# Interface edits in a nanobody against an AlpA family phage regulatory protein

The target is an AlpA family phage regulatory protein from Burkholderiales.

Target sequence: MSVVKNKGLRPAQAAEKLGIGLSTLWARAKHEADFPRPVKLGSRTTVFLESELDAWLSKRAAQSRGTVTA

Starting nanobody, numbered sequentially along the chain: QVQLVESGGGLVQPGGSLRLSCAASGFTFSDYSMTWVRQAPGKGPEWIADIRGTRIEYRDDSTKGRFTISRDNAKNTLYLQMTSLKPEDTALYYCTAASAPDDPSRDIYYYRGPGTQVTVSS

This is the structural model for those sequences.
Amino acid sequence: MSVVKNKGLRPAQAAEKLGIGLSTLWARAKHEADFPRPVKLGSRTTVFLESELDAWLSKRAAQSRGTVTA
Amino acid sequence: QVQLVESGGGLVQPGGSLRLSCAASGFTFSDYSMTWVRQAPGKGPEWIADIRGTRIEYRDDSTKGRFTISRDNAKNTLYLQMTSLKPEDTALYYCTAASAPDDPSRDIYYYRGPGTQVTVSS
């Protein structure tokens, strides 16, 4: 396995992608073990990786659909 | 194709030293911000230091006192010299490359290597 290519989303972009507020984004990053870890690109630049956010969304969508019983 | 390949990890006693290398290819090395990150089992990734052009930043003064980041643009290689190693430094160490992290008008593209294991144990 060589290298993971990914687009880095700034916190506001990540929150917008998920449809949540910035405070909720950071609360999930701090408290949820399965939530994507922010990546620090220096003292002033932090991003969330788009592929990790997409994977997290897909997992939650699958879990939501998997709990529906007809 | 972008490649980042770390080396130089291993088992070392407390107080020891290691020099990690990250060989890069597939992009213009001098144009990218290069970073060392570590991750211990069951913990989140921990940013250690980065180098952007001529600017170097460390996580904190303690890290700066023991770890030195450098790059050799002629060899497309990033380095991390670690000294006075402690059991708490045990982790997978990997390098990352990020395009234009300081330019808010441009998208950031991020690459991460597979890492090299550092184990500090008596």

All structures are computational predictions, and each outcome is calculated from the modelled interface rather than measured.

## S33L+E57D

In the starting nanobody, S33 in CDR1 grazes target L41, and E57 in CDR2 hydrogen-bonds to the backbone and side chain of target S43. With S33L+E57D, predicted binding is unchanged, and the starting design remains the current lead. L33 packs against target L41, while D57 keeps the side-chain bond to target S43 and binder D50 takes over the backbone bond. The CDR2 contacts may simply be redistributed.

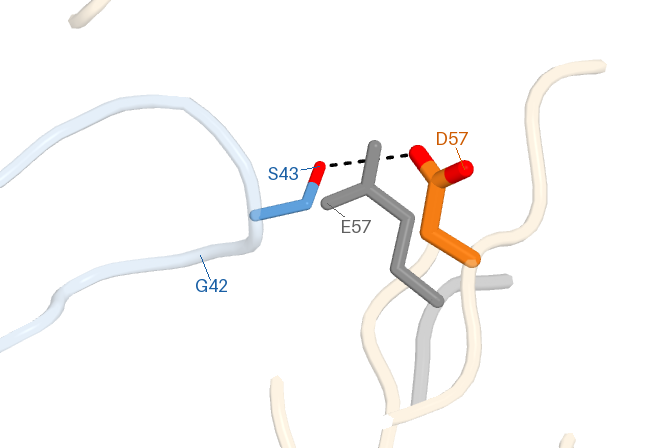
E57D beside target G42 and S43, with the old side chain gray, the new one orange and target residues blue. Here and below, any dashes link polar atoms that lie close in one sampled model; the text follows the consensus of the predictions, so the two can differ.

## R106G

This mutant removes the side chain of CDR3 residue R106, which makes only marginal contact with target R10. Predicted binding is reduced. The mutant cannot be placed reliably, so contacts offer no explanation, although glycine may make the loop too flexible.

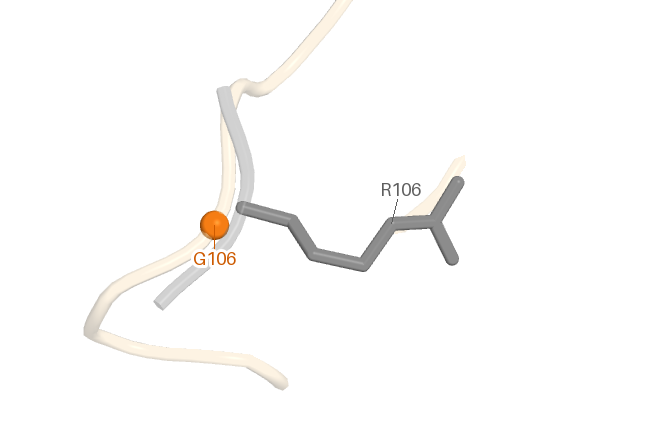
R106G, with no target residue close enough to be drawn.

## S33L

S33L alone enlarges the CDR1 serine at the edge of target L41. It leaves predicted binding unchanged. Leucine rests against target L41 and binder P101 against target T45, but binder E57 loses its hydrogen bonds to target S43. These gains and losses may cancel.

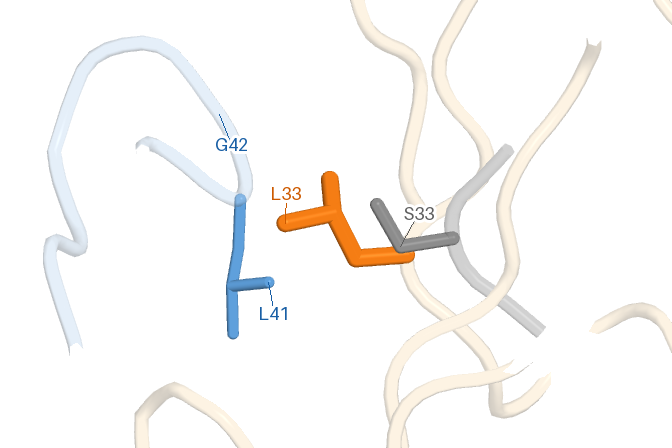
S33L with target L41 and G42.

## I108V+Y109L

In CDR3, I108 pairs its backbone with target G8 and lies against target R10 and L41, while Y109 contacts target K7. Predicted binding is unchanged for I108V+Y109L, and the mutant is set aside. Its placement is uncertain, so it only hints that smaller hydrophobic residues are tolerated here.

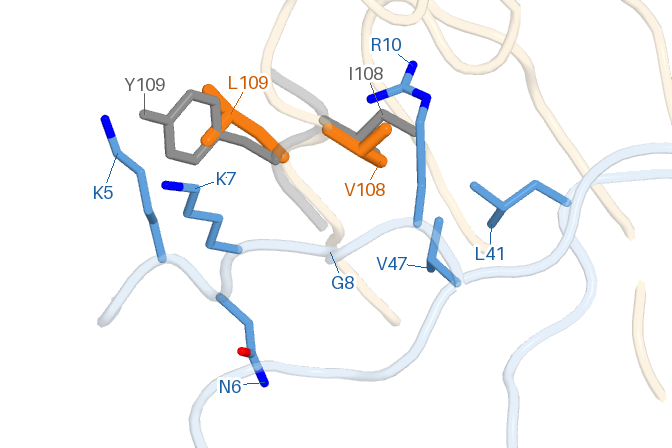
I108V+Y109L with target K5 to G8, R10, L41 and V47.

## A100Q

A100Q lengthens a CDR3 alanine that just reaches target R10. No appreciable change in predicted binding follows. Glutamine also only skims target R10 and seems to find no partner for its amide. New contacts elsewhere, from binder D50 to target G42 and binder R106 to target R10, bring no evident benefit.

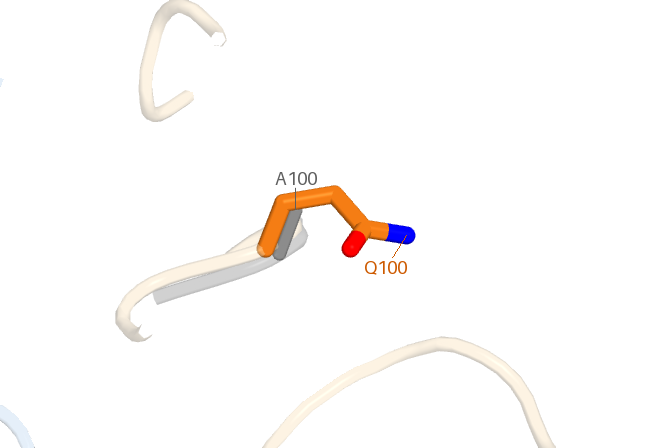
A100Q, with no target residue near enough to show.

## E57D+I108V

These edits shorten binder E57, which hydrogen-bonds to target S43, and I108, which contacts target G8, R10 and L41. Predicted binding is improved, and the mutant becomes the current lead.

D57 both bonds to and packs against target S43. V108 keeps the backbone bond to target G8 and rests on target R10 and V47. Binder T35 and Y110 gain hydrogen bonds to target L41 and N6, respectively, while binder R112 loses its bond to target V4. The shorter side chains may let the surfaces settle together. Each edit has appeared in a neutral pair, so neither can be credited alone.

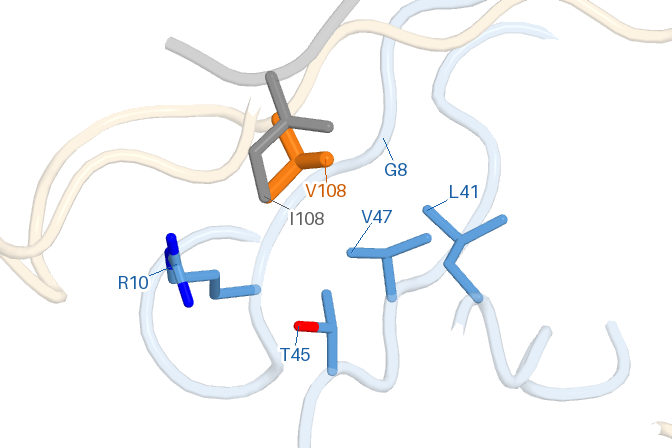
I108V with target G8, R10, L41, T45 and V47.

## D107P

D107 in CDR3 packs against target K7 and forms a salt bridge with it. Replacing it with proline greatly improves predicted binding, and D107P joins the current lead. P107 gives up the salt bridge but contacts target L9 as well as K7, and the backbone of binder S105 gains a hydrogen bond to target Q13. The ring probably suits the nonpolar parts of target K7 and L9, and may hold the loop in a favorable shape.

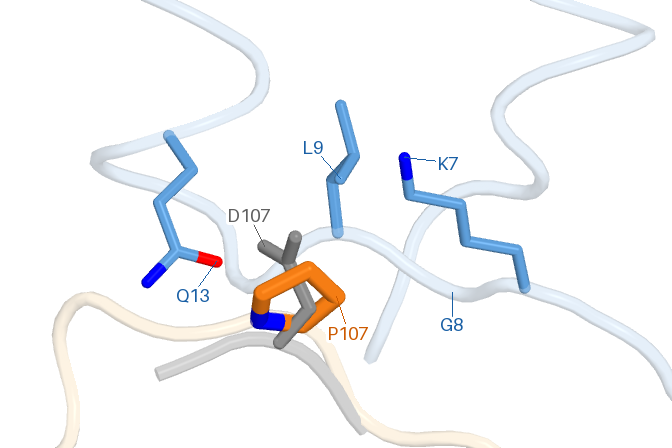
D107P with target K7, G8, L9 and Q13.

## D103N+V108A

This mutant alters CDR3 at D103, which lightly touches target R10, and at V108, which in the current lead bonds to target G8 and sits among target R10, L41, T45 and V47. Predicted binding is sharply reduced, and no dependable binding arrangement emerges. Alanine may be too small to cover the patch, although the lost charge at binder position 103 could also matter.

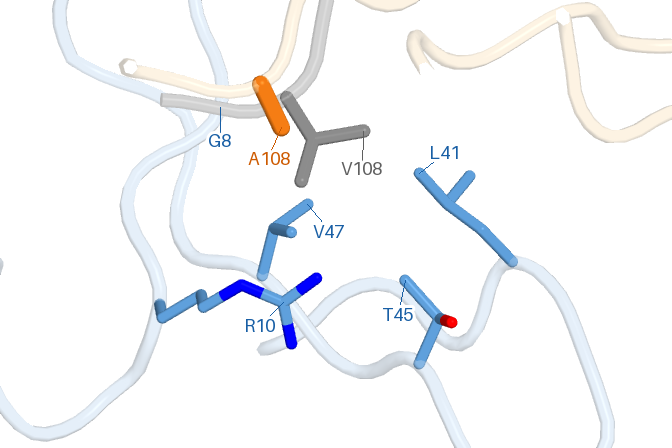
V108A with target G8, R10, L41, T45 and V47.

## V108S+Y109M

V108S+Y109M replaces the binder valine beside target L41 and V47 and the tyrosine lying along target K5 and K7. The result is a large reduction in predicted binding. The model is too uncertain to assign contacts. A small polar serine plausibly fits the nonpolar patch poorly, but its effect cannot be separated from that of methionine.

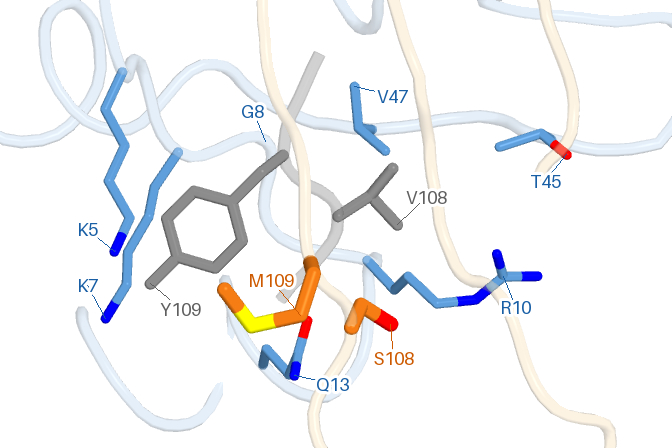
V108S+Y109M with target K5, K7, G8, R10, Q13, T45 and V47.

## P107Y+Y111I

Within CDR3, P107 contacts target K7 and L9, and Y111 covers target V3, V4 and K5. With P107Y+Y111I, predicted binding is strongly reduced. Y107 retains the proline's partners and adds target Q13, but I111 hardly reaches target V4 and K5. Binder Q1 and V2 also lose contact with target S2 and V3. A looser hold on the target's N-terminal segment, the loss of proline's rigidity, or both may be responsible.

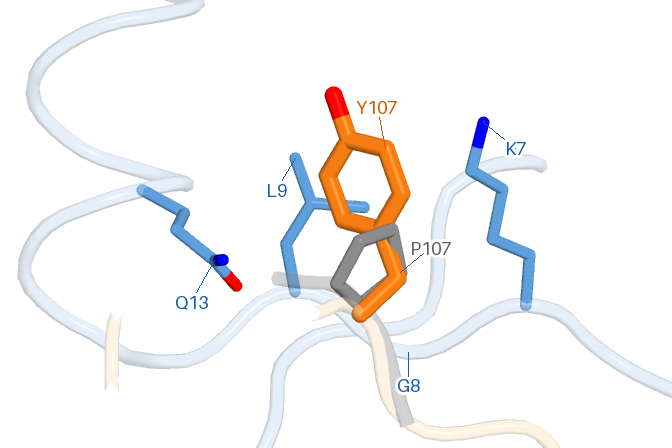
P107Y with target K7, G8, L9 and Q13.

## R106Y+Y109L

Here the edits fall on binder R106, whose backbone bonds to target R10, and Y109, which packs along target K5 and K7. Predicted binding is greatly reduced, with no reliable placement on the target. Y109L was tolerated in an earlier pair, which casts suspicion on R106Y, but the surrounding loop has since changed.

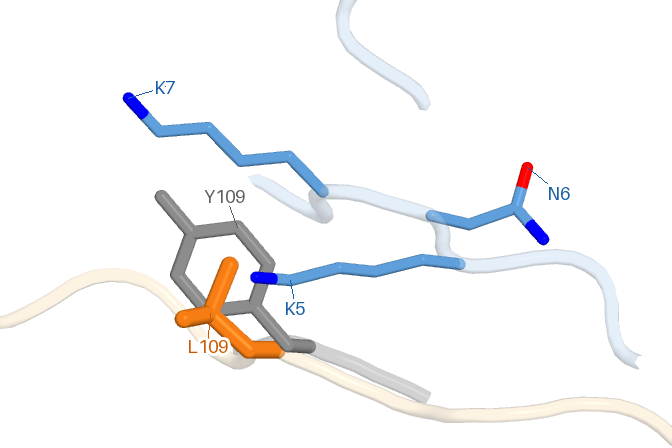
Y109L with target K5, N6 and K7.

## R106H+Y110K

Binder R106 bonds through its backbone to target R10. Y110, also in CDR3, pairs backbones with target N6 and packs against target L41 and L49. R106H+Y110K reduces predicted binding severely. The new contacts cannot be established. Lysine would bring a charge to a hydrophobic surface, a plausible cost, and losing the arginine may add to it.

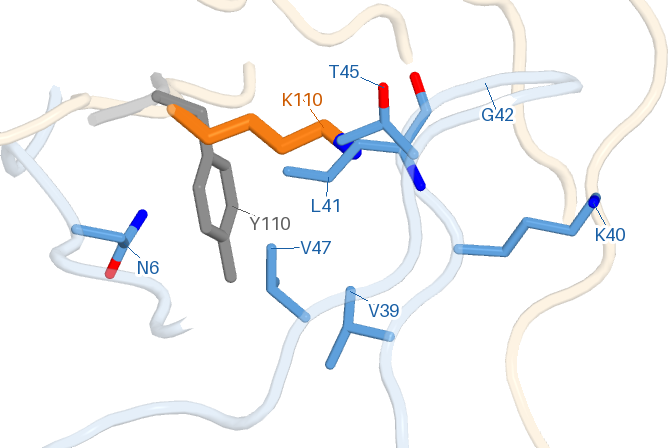
Y110K laid onto the current lead's pose, with target N6, V39 to G42, T45 and V47.

## P104Y

P104Y replaces a CDR3 proline whose backbone hydrogen-bonds to target R10. Predicted binding is essentially unchanged, and the edit is not retained. Y104 preserves that bond and adds packing against target R10. The useful contact probably comes from the backbone, which either residue can supply.

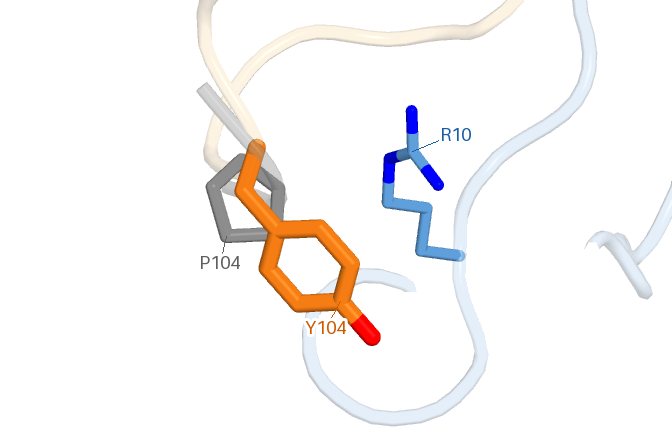
P104Y with target R10.

## V108L+Y110S

Binder V108 and Y110 pair with the backbone of target G8 and N6 and together cover target L41, V47 and L49. For V108L+Y110S, predicted binding is much reduced. The complex is too uncertain to interpret in detail. Serine would remove the aromatic packing, and leucine may fit less neatly than valine.

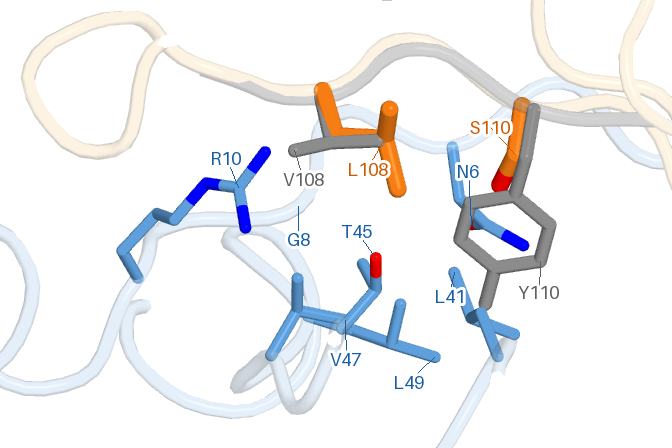
V108L+Y110S with target N6, G8, R10, L41, T45, V47 and L49.

## D50A

D50 in CDR2 lies against target G42 and hydrogen-bonds to the backbone of target S43. Trimming it to alanine greatly reduces predicted binding. A50 only brushes target L41 and G42, and binder Q1 and V2 lose their contacts with target S2 and V3. New hydrogen bonds from binder S33 and D57 to the target backbone do not compensate. The aspartate probably anchors this target turn and helps orient the nanobody.

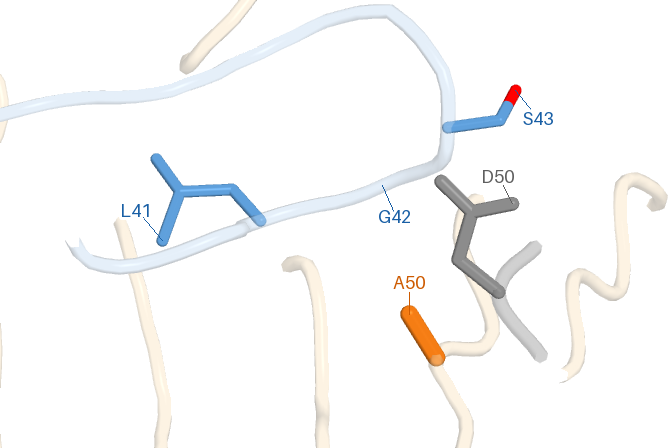
D50A with target L41, G42 and S43.

## S33L+A100E

Neither S33 in CDR1 nor A100 in CDR3 contacts the target consistently in the current lead. Predicted binding is improved by S33L+A100E, and both edits are carried forward.

E100 hydrogen-bonds to and packs against target T45, which binder V108 no longer contacts, while L33 lightly touches target L41, G42 and T45. A close approach between the positive charges of binder R52 and target R44 also disappears. The glutamate's new bond is a plausible source of the gain, since S33L alone was neutral in the starting design, but A100E is not tested separately.

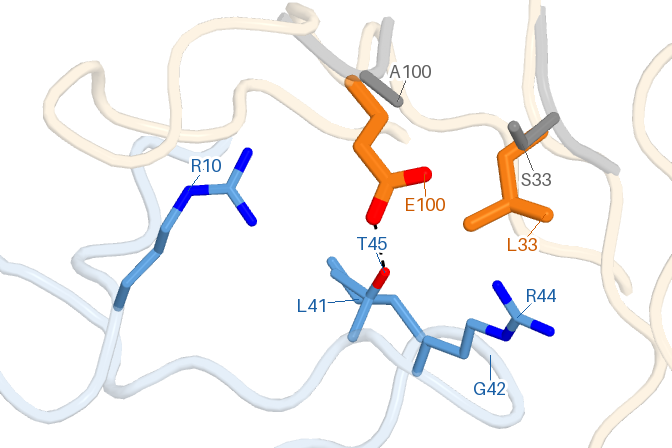
S33L+A100E with target R10, L41, G42, R44 and T45.

## D50V+D57Y

The CDR2 aspartates D50 and D57 both hydrogen-bond to target S43, and D50 also rests on target G42. Under D50V+D57Y, predicted binding is heavily reduced, and the nanobody has no well-defined position. Valine cannot make the aspartate's side-chain bonds, a likely cost consistent with D50A, and tyrosine may crowd the turn.

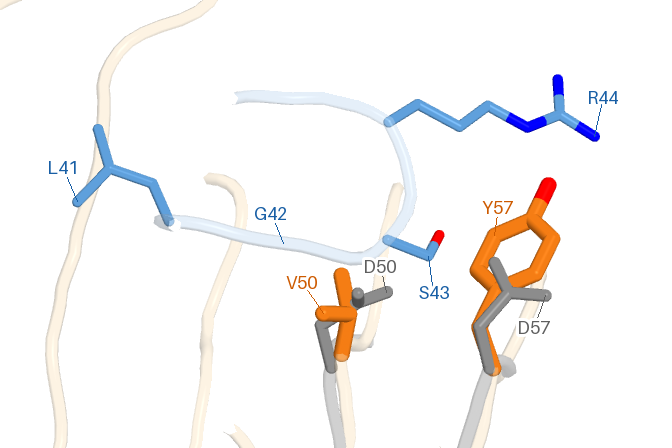
D50V+D57Y laid onto the current lead's pose, with target L41, G42, S43 and R44.

## S33L+E57D+A100E+D107P+I108V

The best design overall combines E57D+I108V, D107P and S33L+A100E. Its predicted binding is greatly improved over the start, although the modelled interface is only moderately confident.

Final sequence: QVQLVESGGGLVQPGGSLRLSCAASGFTFSDYLMTWVRQAPGKGPEWIADIRGTRIDYRDDSTKGRFTISRDNAKNTLYLQMTSLKPEDTALYYCTAASEPDDPSRPVYYYRGPGTQVTVSS

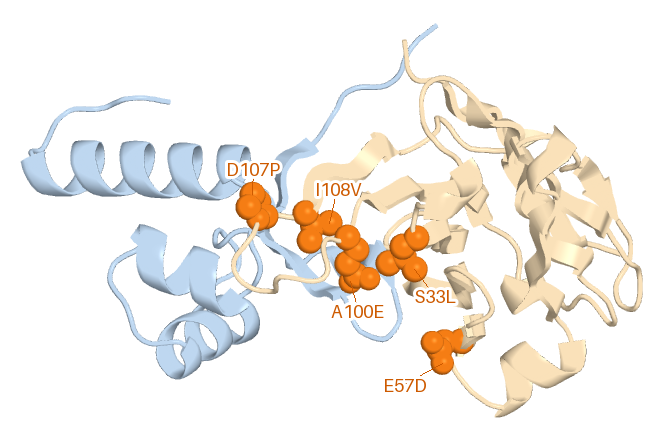
The final complex, with the target pale blue, the binder pale orange and side chains that differ from the start as orange spheres.

The predictions favor a CDR3 that runs along the target's N-terminal segment, with binder positions 108 and 110 pairing backbones with target G8 and N6. They favor proline at 107 against target K7, and a compact, branched hydrophobic residue at 108 beside target V47. Tyrosines at 109 to 111 cover target V3 to K7 and the nonpolar surface of target V39, L41 and L49, though the evidence for each comes from paired edits.

Around target G42 to T45, the predictions favor acidic hydrogen-bond acceptors on the binder: most clearly aspartate at 50, with aspartate at 57 and glutamate at 100 supported in combinations. Target R10 and Q13 bond to the CDR3 backbone, where position 104 accepts proline or tyrosine, yet every mutant replacing R106 has reduced predicted binding. The predictions also argue against nonpolar replacements for binder D50, and against combinations that put alanine or serine at 108 or remove the aromatic ring at 110 or 111.